# Mutating a nanobody against a EutQ family protein

The target is an ethanolamine utilization EutQ family protein from Pseudomonadota.

Target sequence: MSSKPFQYKKQAIKDSQPSMNVAGVPAWLGDTFISADADKRICAGFFRLEKGNALNYSYDYEEMKIVVEGTFIISDDTGQKVTATVGDVLYFPSGSNIKFETPDHAIGFFCGQRVPL

Starting nanobody, numbered sequentially: EVQLVESGGGLVKPGGSLRLSCAASGFTGNFFLMAWFRQAPGKEREFVSAISLRGSTHYADSVKGRFTISRDNAKNSLYLQMNSLRAEDTAVYYCAAAPKAPARVDNANKFGYWGQGTLVTVSS

Co-folded model of the target and the binder:
Amino acid sequence: MSSKPFQYKKQAIKDSQPSMNVAGVPAWLGDTFISADADKRICAGFFRLEKGNALNYSYDYEEMKIVVEGTFIISDDTGQKVTATVGDVLYFPSGSNIKFETPDHAIGFFCGQRVPL
Amino acid sequence: EVQLVESGGGLVKPGGSLRLSCAASGFTGNFFLMAWFRQAPGKEREFVSAISLRGSTHYADSVKGRFTISRDNAKNSLYLQMNSLRAEDTAVYYCAAAPKAPARVDNANKFGYWGQGTLVTVSS
């Protein structure tokens, strides 16, 4: 059995991401890499939010996120609210309902187990 | 309100081809995921194929290489080109749509919108 090469995308944080196309919400989201095995699926990439209307998002899958630029203000329907900055890590379990806001802009790197974008 | 309407079903001989269409109306914007499911008499509904808003495609093993899914986001329409049809493909085919990305393509419970179905019969 031959080994599989790793893959590399230099400076992927700088890639343009497609708009999420949520009316009035300045949010962009894209997959950088997608693992091949659907039973062990990992979709990873970048999420950008700019100042404006909040993004409300319901997770039907598991996702981890690290803040890599700027500041997110993140709250859920259980009453939690945090201000997350560079280096902060978040876990969004399936079934969670999350509100994302930013005072200026924010970029997160995510890793989620979902259908590719 | 939101409606999904399938068309293109019919009777075809083994080895033949059909093209199914599904037109969506009443939804502002585009669904993240659109899919075909099918149900044969006496069997549970099974996943056939799905396509994401950005074009990622998924196929059940039983149809891979024979069926091709596509979508037209401007028309909010979904298509299934079915080639090399077999008797086992006989079923009612349903169009389904999900506004958001589910964890898996094959979990029917995660599709919020469904068509009424179109019958495909593959018979000599």
């Amino acid at each position: 059995m031959s080994s599989k090469p790793f893959q590399y995308k230099k400076q992927a944080i700088k890639d343009s991401q497609p708009s999420m196309n949520v009316a009035g919400v300045p949010a962009w989201l894209g997959d950088t890499f997608i693992s091949a095995d659907a039973d062990k699926r990992i979709c990873a990439g970048f999420f950008r939010l700019e100042k404006g209307n909040a993004l409300n998002y319901s997770y039907d899958y598991e996702e981890m996120k690290i803040v890599v630029e700027g500041t997110f203000i993140i709250s859920d329907d259980t009453g939690q609210k945090v201000t997350a900055t560079v280096g902060d890590v978040l876990y969004f379990p399936s079934g969670s309902n999350i509100k994302f806001e930013t005072p200026d802009h924010a970029i997160g790197f995510f890793c989620g187990q979902r259908v590719p974008l | 309100e939101v409606q999904l309407v399938e068309s293109g079903g019919g009777l075809v001989k083994p080895g033949g081809s059909l093209r199914l269409s599904c037109a969506a109306s009443g939804f502002t914007g585009n669904f993240f995921l659109m899919a075909w499911f099918r149900q044969a008499p006496g069997k549970e509904r099974e996943f056939v194929s799905a396509i994401s808003l950005r074009g990622s495609t998924h196929y059940a093993d039983s149809v891979k290489g024979r069926f091709t899914i596509s979508r037209d986001n401007a028309k909010n329409s979904l298509y299934l080109q079915m080639n090399s049809l077999r008797a086992e493909d006989t079923a009612v085919y349903y169009c389904a749509a999900a506004p958001k990305a589910p964890a898996r393509v094959d979990n029917a419970n995660k599709f919020g919108y469904w068509g009424q179905g179109t019958l495909v019969t593959v018979s000599s």

All structures and mutation effects here come from comparing computer predictions, not from measurements.

## S to F at position 52, R to W at position 104

Against the parent, initially the starting nanobody, this mutant is predicted to bind more weakly. Binder S52 in CDR2 only grazes target P116 and L117, while binder R104 in CDR3 forms a salt bridge with target D39. The mutant cannot be placed reliably. Lost charge pairing or added bulk could be responsible.

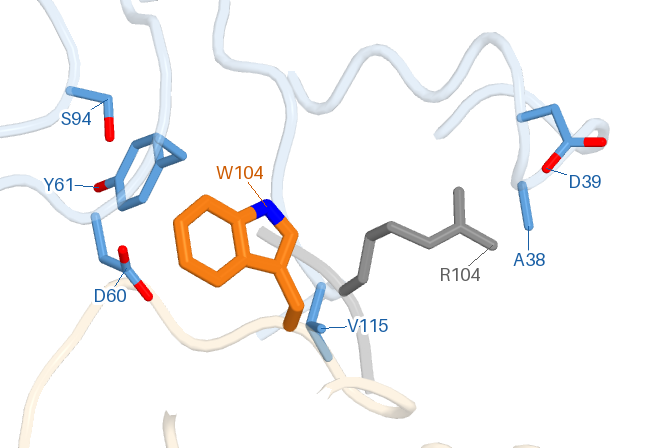
R to W at position 104 is overlaid on the parent's pose near target D39, D60 and Y61, with the old side chain gray, the new orange and target residues blue. These views use one predicted model apiece and draw its polar contacts as dashes; the description keeps to bonds found in a majority of the models.

## H to N at position 58

Predicted binding deteriorates after this mutation. In the parent, CDR2 residue H58 rests against target P116. The mutant's pose is uncertain, but the smaller, polar asparagine may replace that ring-to-ring contact poorly.

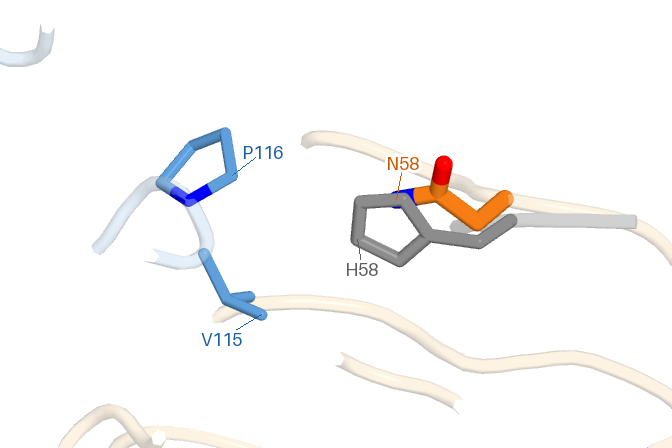
H to N at position 58 appears beside target V115 and P116.

## H to Y at position 58

The bottom line for tyrosine is poorer predicted binding. It offers target P116 another ring, yet no dependable pose emerges. Since smaller and larger replacements both lose, histidine's particular size and polarity may matter.

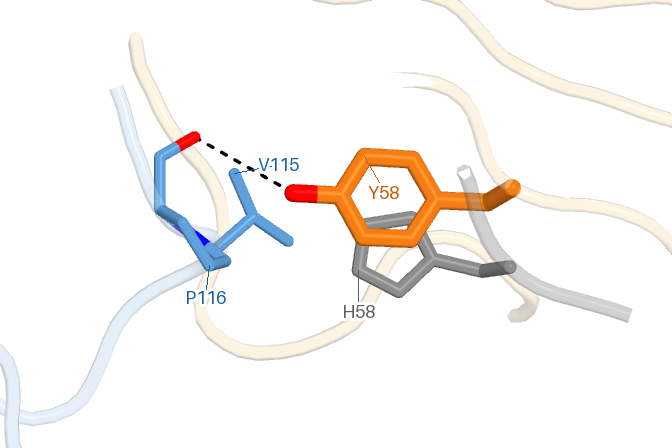
H to Y at position 58 appears beside target V115 and P116.

## R to A at position 54

This mutant is expected to bind more loosely than the parent. Binder R54 in CDR2 lies against target P18 and L117 and hydrogen bonds to the backbone of target L29. Alanine lacks both the reach and the side-chain donors, a plausible explanation, although its pose is unresolved.

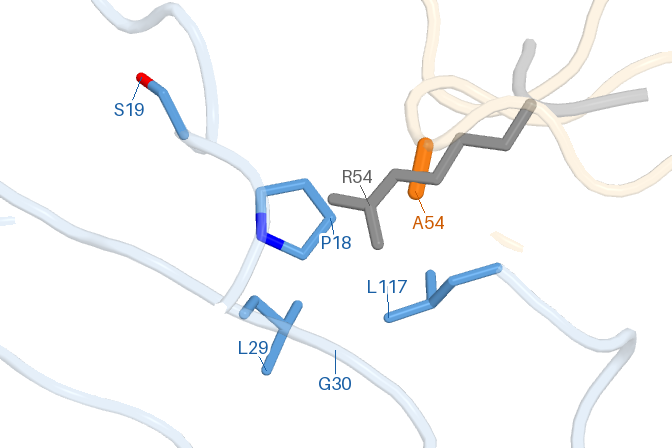
R to A at position 54 is shown with target P18, L29 and L117.

## F to Y at position 32, S to F at position 52

The mutant is predicted to bind less avidly than the parent. Binder F32 in CDR1 touches target V115 and L117, a nonpolar patch that may not welcome a hydroxyl. Alternatively, F52, now present in two losing mutants, may crowd the interface. Neither mutation is isolated, and the mutant has no trustworthy pose.

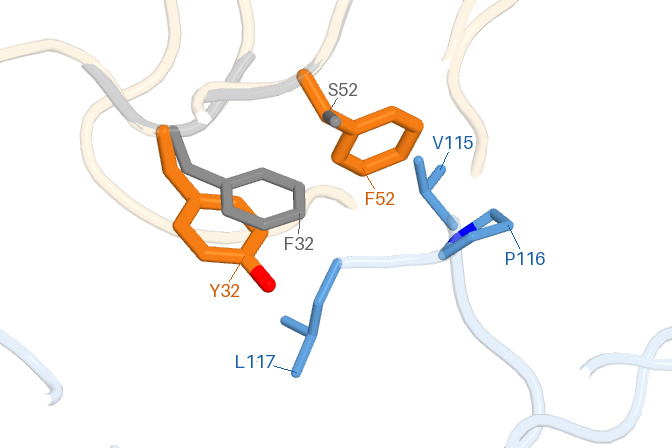
F to Y at position 32 and S to F at position 52 are overlaid on the parent's pose near target V115, P116 and L117.

## R to H at position 54, A to W at position 103

Compared with the parent, this mutant binds more weakly in the model. Histidine may fall short of arginine's contacts. Binder A103 in CDR3 brushes target D60, Y61 and Q113 through V115, so tryptophan may lack room. Without a reliable pose, both ideas remain tentative.

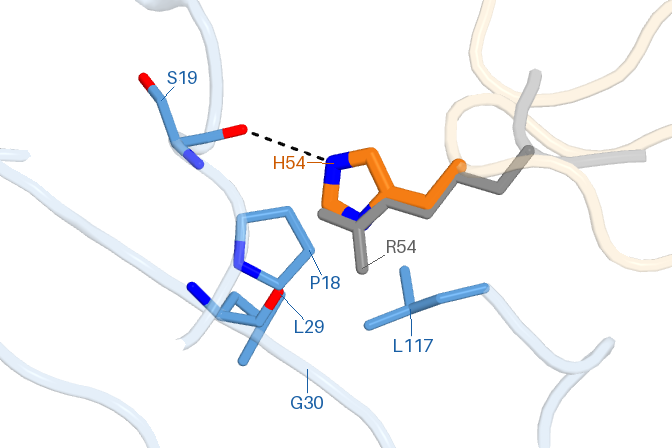
R to H at position 54 is shown with target P18, L29 and L117.

## R to A at position 54, K to T at position 100

Computed binding worsens with this pair, and the pose is uncertain. Binder K100 in CDR3 only skims target S58 in the parent. Removing binder R54 is already unfavorable alone, so we learn little about threonine.

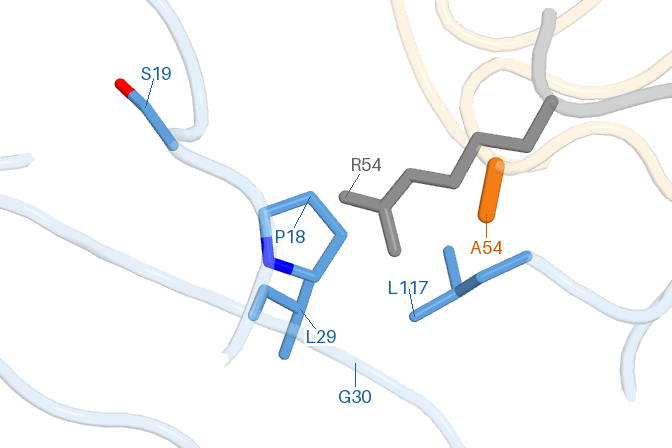
R to A at position 54 is drawn near target P18, L29 and L117.

## A to V at position 103

The result for valine is poorer predicted binding. The mutant has no convincing pose, but alanine's closeness to target D60, Y61 and Q113 through V115 suggests a space too confined for a branched side chain.

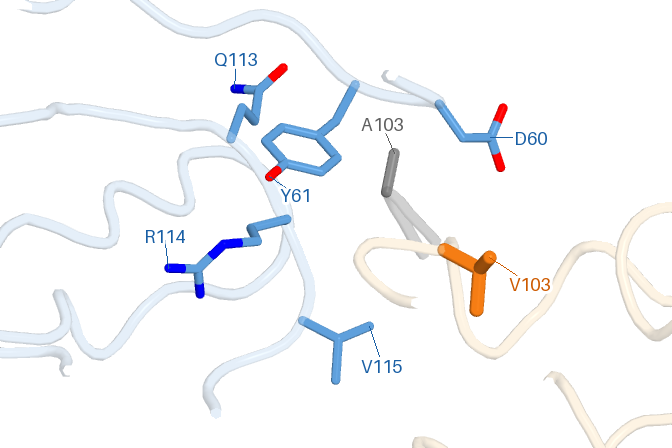
A to V at position 103 is overlaid on the parent's pose among target D60, Y61, Q113, R114 and V115.

## R to F at position 54, A to S at position 103

We expect a looser binder than the parent from this pair. Phenylalanine offers packing surface but cannot reproduce arginine's hydrogen bond to target L29, while serine adds a hydroxyl that may lack a partner. The pose is unresolved, and either mutation could contribute.

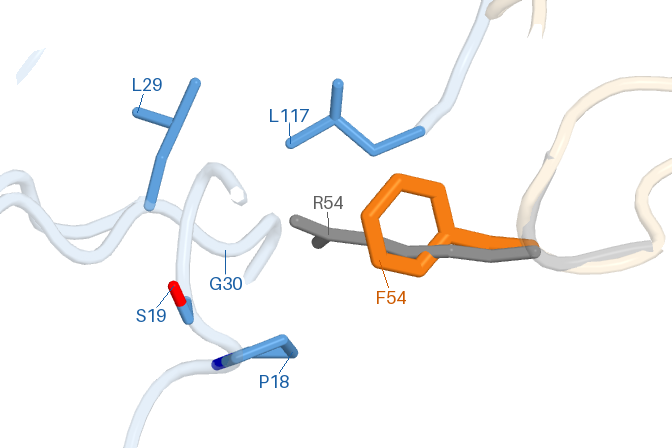
R to F at position 54 is overlaid on the parent's pose near target P18, L29 and L117.

## R to A at position 54, A to S at position 103

This mutant is predicted to hold the target less firmly than the parent. It cannot be positioned with confidence. Losing binder R54 could suffice to explain the result, leaving serine's own effect unknown.

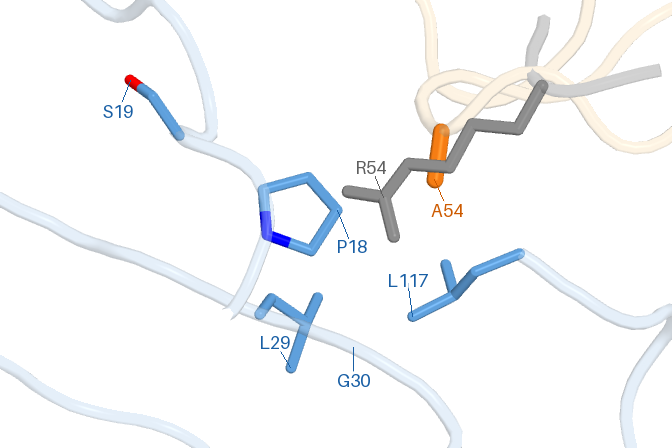
R to A at position 54 appears with target P18, L29 and L117.

## S to W at position 56, P to L at position 102

Against the parent, this mutant is predicted to bind far more tightly, and it becomes the new parent. In CDR2, S56 hydrogen bonds to the backbone of target L117, whereas W56 lays its broad ring against target V115 and P116. In CDR3, L102 keeps proline's backbone hydrogen bond with target V115 but loses its packing there.

The pose also shifts. Binder F27 meets target N21, and binder F32 trades target V115 for M20 and L29. Binder R54 loses its bond to target L29, and binder H58 leaves target P116. Better burial of nonpolar surface may explain the gain, but this comparison cannot credit either mutation alone.

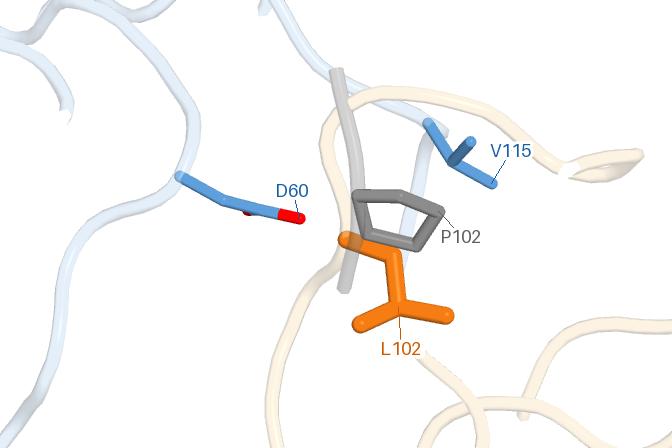
P to L at position 102 is shown with target D60 and V115.

## A to L at position 101

Predicted binding improves, and this CDR3 mutation is carried forward. Leucine retains alanine's contacts with target Y61 and R114, reaches target L117, and hydrogen bonds through its backbone to target Y57. The longer nonpolar side chain plausibly fills spare space.

Elsewhere, binder R54 gains bonds to the backbones of target S19 and L29, and binder L102 meets target D60. Binder F27, F32 and L53 lose packing against target N21, L29 and P18, respectively.

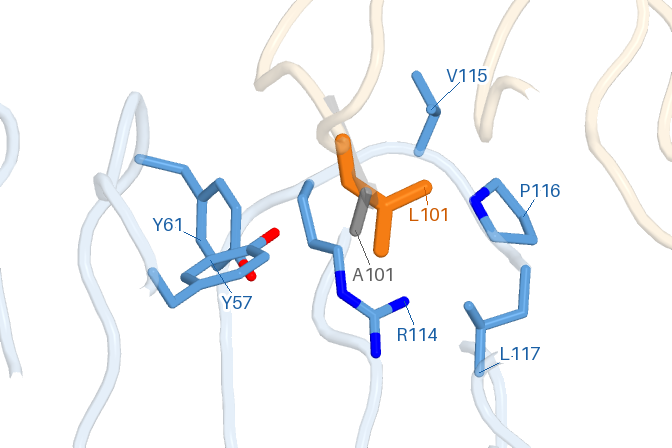
A to L at position 101 appears among target Y57, Y61, R114 and L117.

## R to A at position 54, with W56, L101 and L102 present

The verdict on alanine is poorer predicted binding. Binder R54 contacts target P18 and L117 and bonds to the backbones of target S19 and L29. Alanine merely grazes target L117, supporting the inference that this position needs reach.

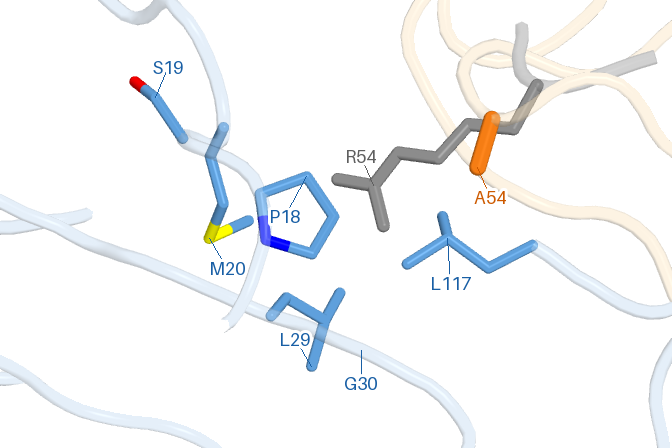
R to A at position 54 is shown with target P18, S19, L29 and L117.

## L to V at position 33

Expected binding is on par with the parent's, and the parent keeps L33. The shorter CDR1 side chain nearly loses contact with target V115, while binder S52 gains a hydrogen bond to the backbone of target P116. These changes may offset each other.

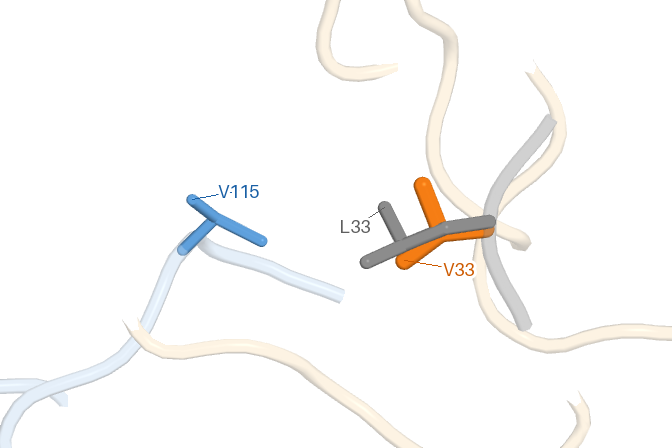
L to V at position 33 appears beside target V115.

## T to D at position 28, K to T at position 100

This mutant is predicted to bind more avidly than the parent, and both mutations are kept. In CDR1, D28 touches target A23, as T28 does. Binder K100 lies against target Y57 and S58; threonine keeps the first contact and hydrogen bonds to the backbone of the second. The backbone of binder A103 also gains a bond to target D60. The new bonds suggest a better-seated CDR3, although neither mutation is isolated.

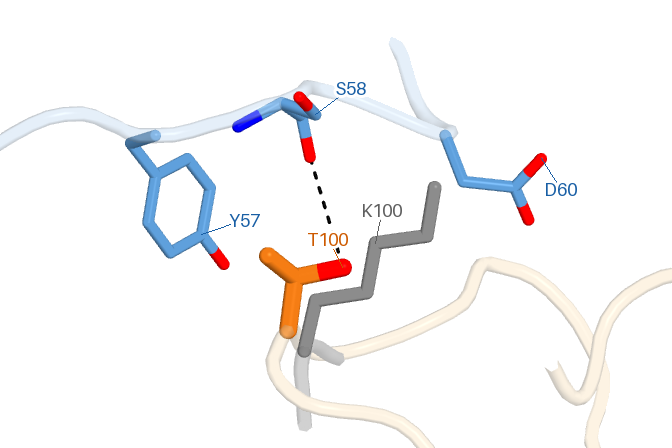
K to T at position 100 is shown with target Y57, S58 and D60.

## L to P at position 102

Relative to the parent, this reversion is predicted to bind far more weakly, so leucine stays. Proline preserves the backbone bond with target V115 and exchanges packing against target D60 for V115. Binder A103 gains packing against target D60 and Y61, but binder N30 in CDR1 loses its packing and hydrogen bonds with target N21. Proline's rigid ring may alter how the whole nanobody sits.

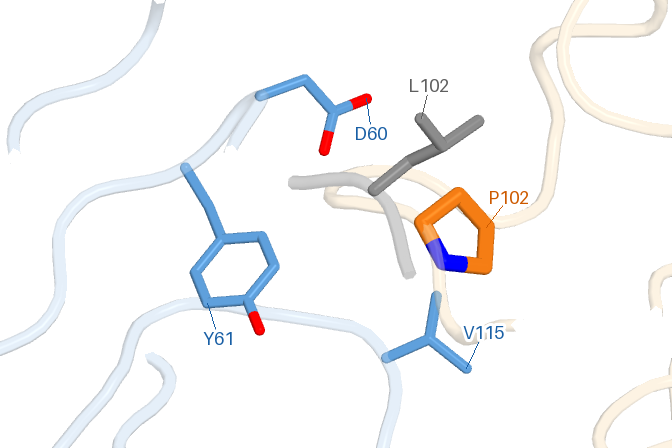
L to P at position 102 appears with target D60, Y61 and V115.

## The best design and what this target favors

The best design carries D28, W56, T100, L101 and L102. It has a confidently modelled interface and is predicted to bind far better than the starting nanobody.

Final sequence: EVQLVESGGGLVKPGGSLRLSCAASGFDGNFFLMAWFRQAPGKEREFVSAISLRGWTHYADSVKGRFTISRDNAKNSLYLQMNSLRAEDTAVYYCAAAPTLLARVDNANKFGYWGQGTLVTVSS

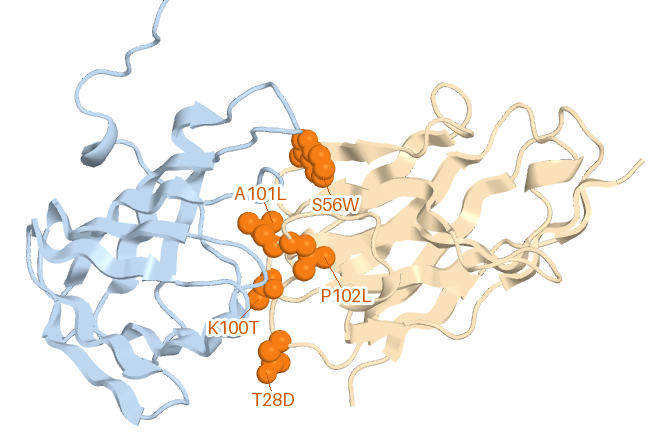
The final complex shows the target in pale blue and the binder in pale orange, with mutated side chains as orange spheres.

The predictions favor nonpolar cover for target V115, P116 and L117, supplied by binder F32, L33, W56, L101 and V105, although W56 is never tested alone. Leucine is preferred over alanine at binder position 101 and strongly over proline at 102, while position 33 tolerates valine. Position 54 favors arginine, probably for its reach: in the final model it still touches target P18 and L117, though without its earlier hydrogen bonds.

Polar contacts complete the favored interface. Binder N30 bonds to target N21, binder T100 to target S58, and the CDR3 backbone to target Y57, D60 and V115. Positively charged binder K110 pairs with target D60.

The predictions argue against shortening binder R54 or restoring P102 and, in the starting design, against valine at 103 or asparagine or tyrosine at 58. Bulky aromatics at binder positions 52, 103 and 104 also warrant caution, though that evidence comes only from paired mutations.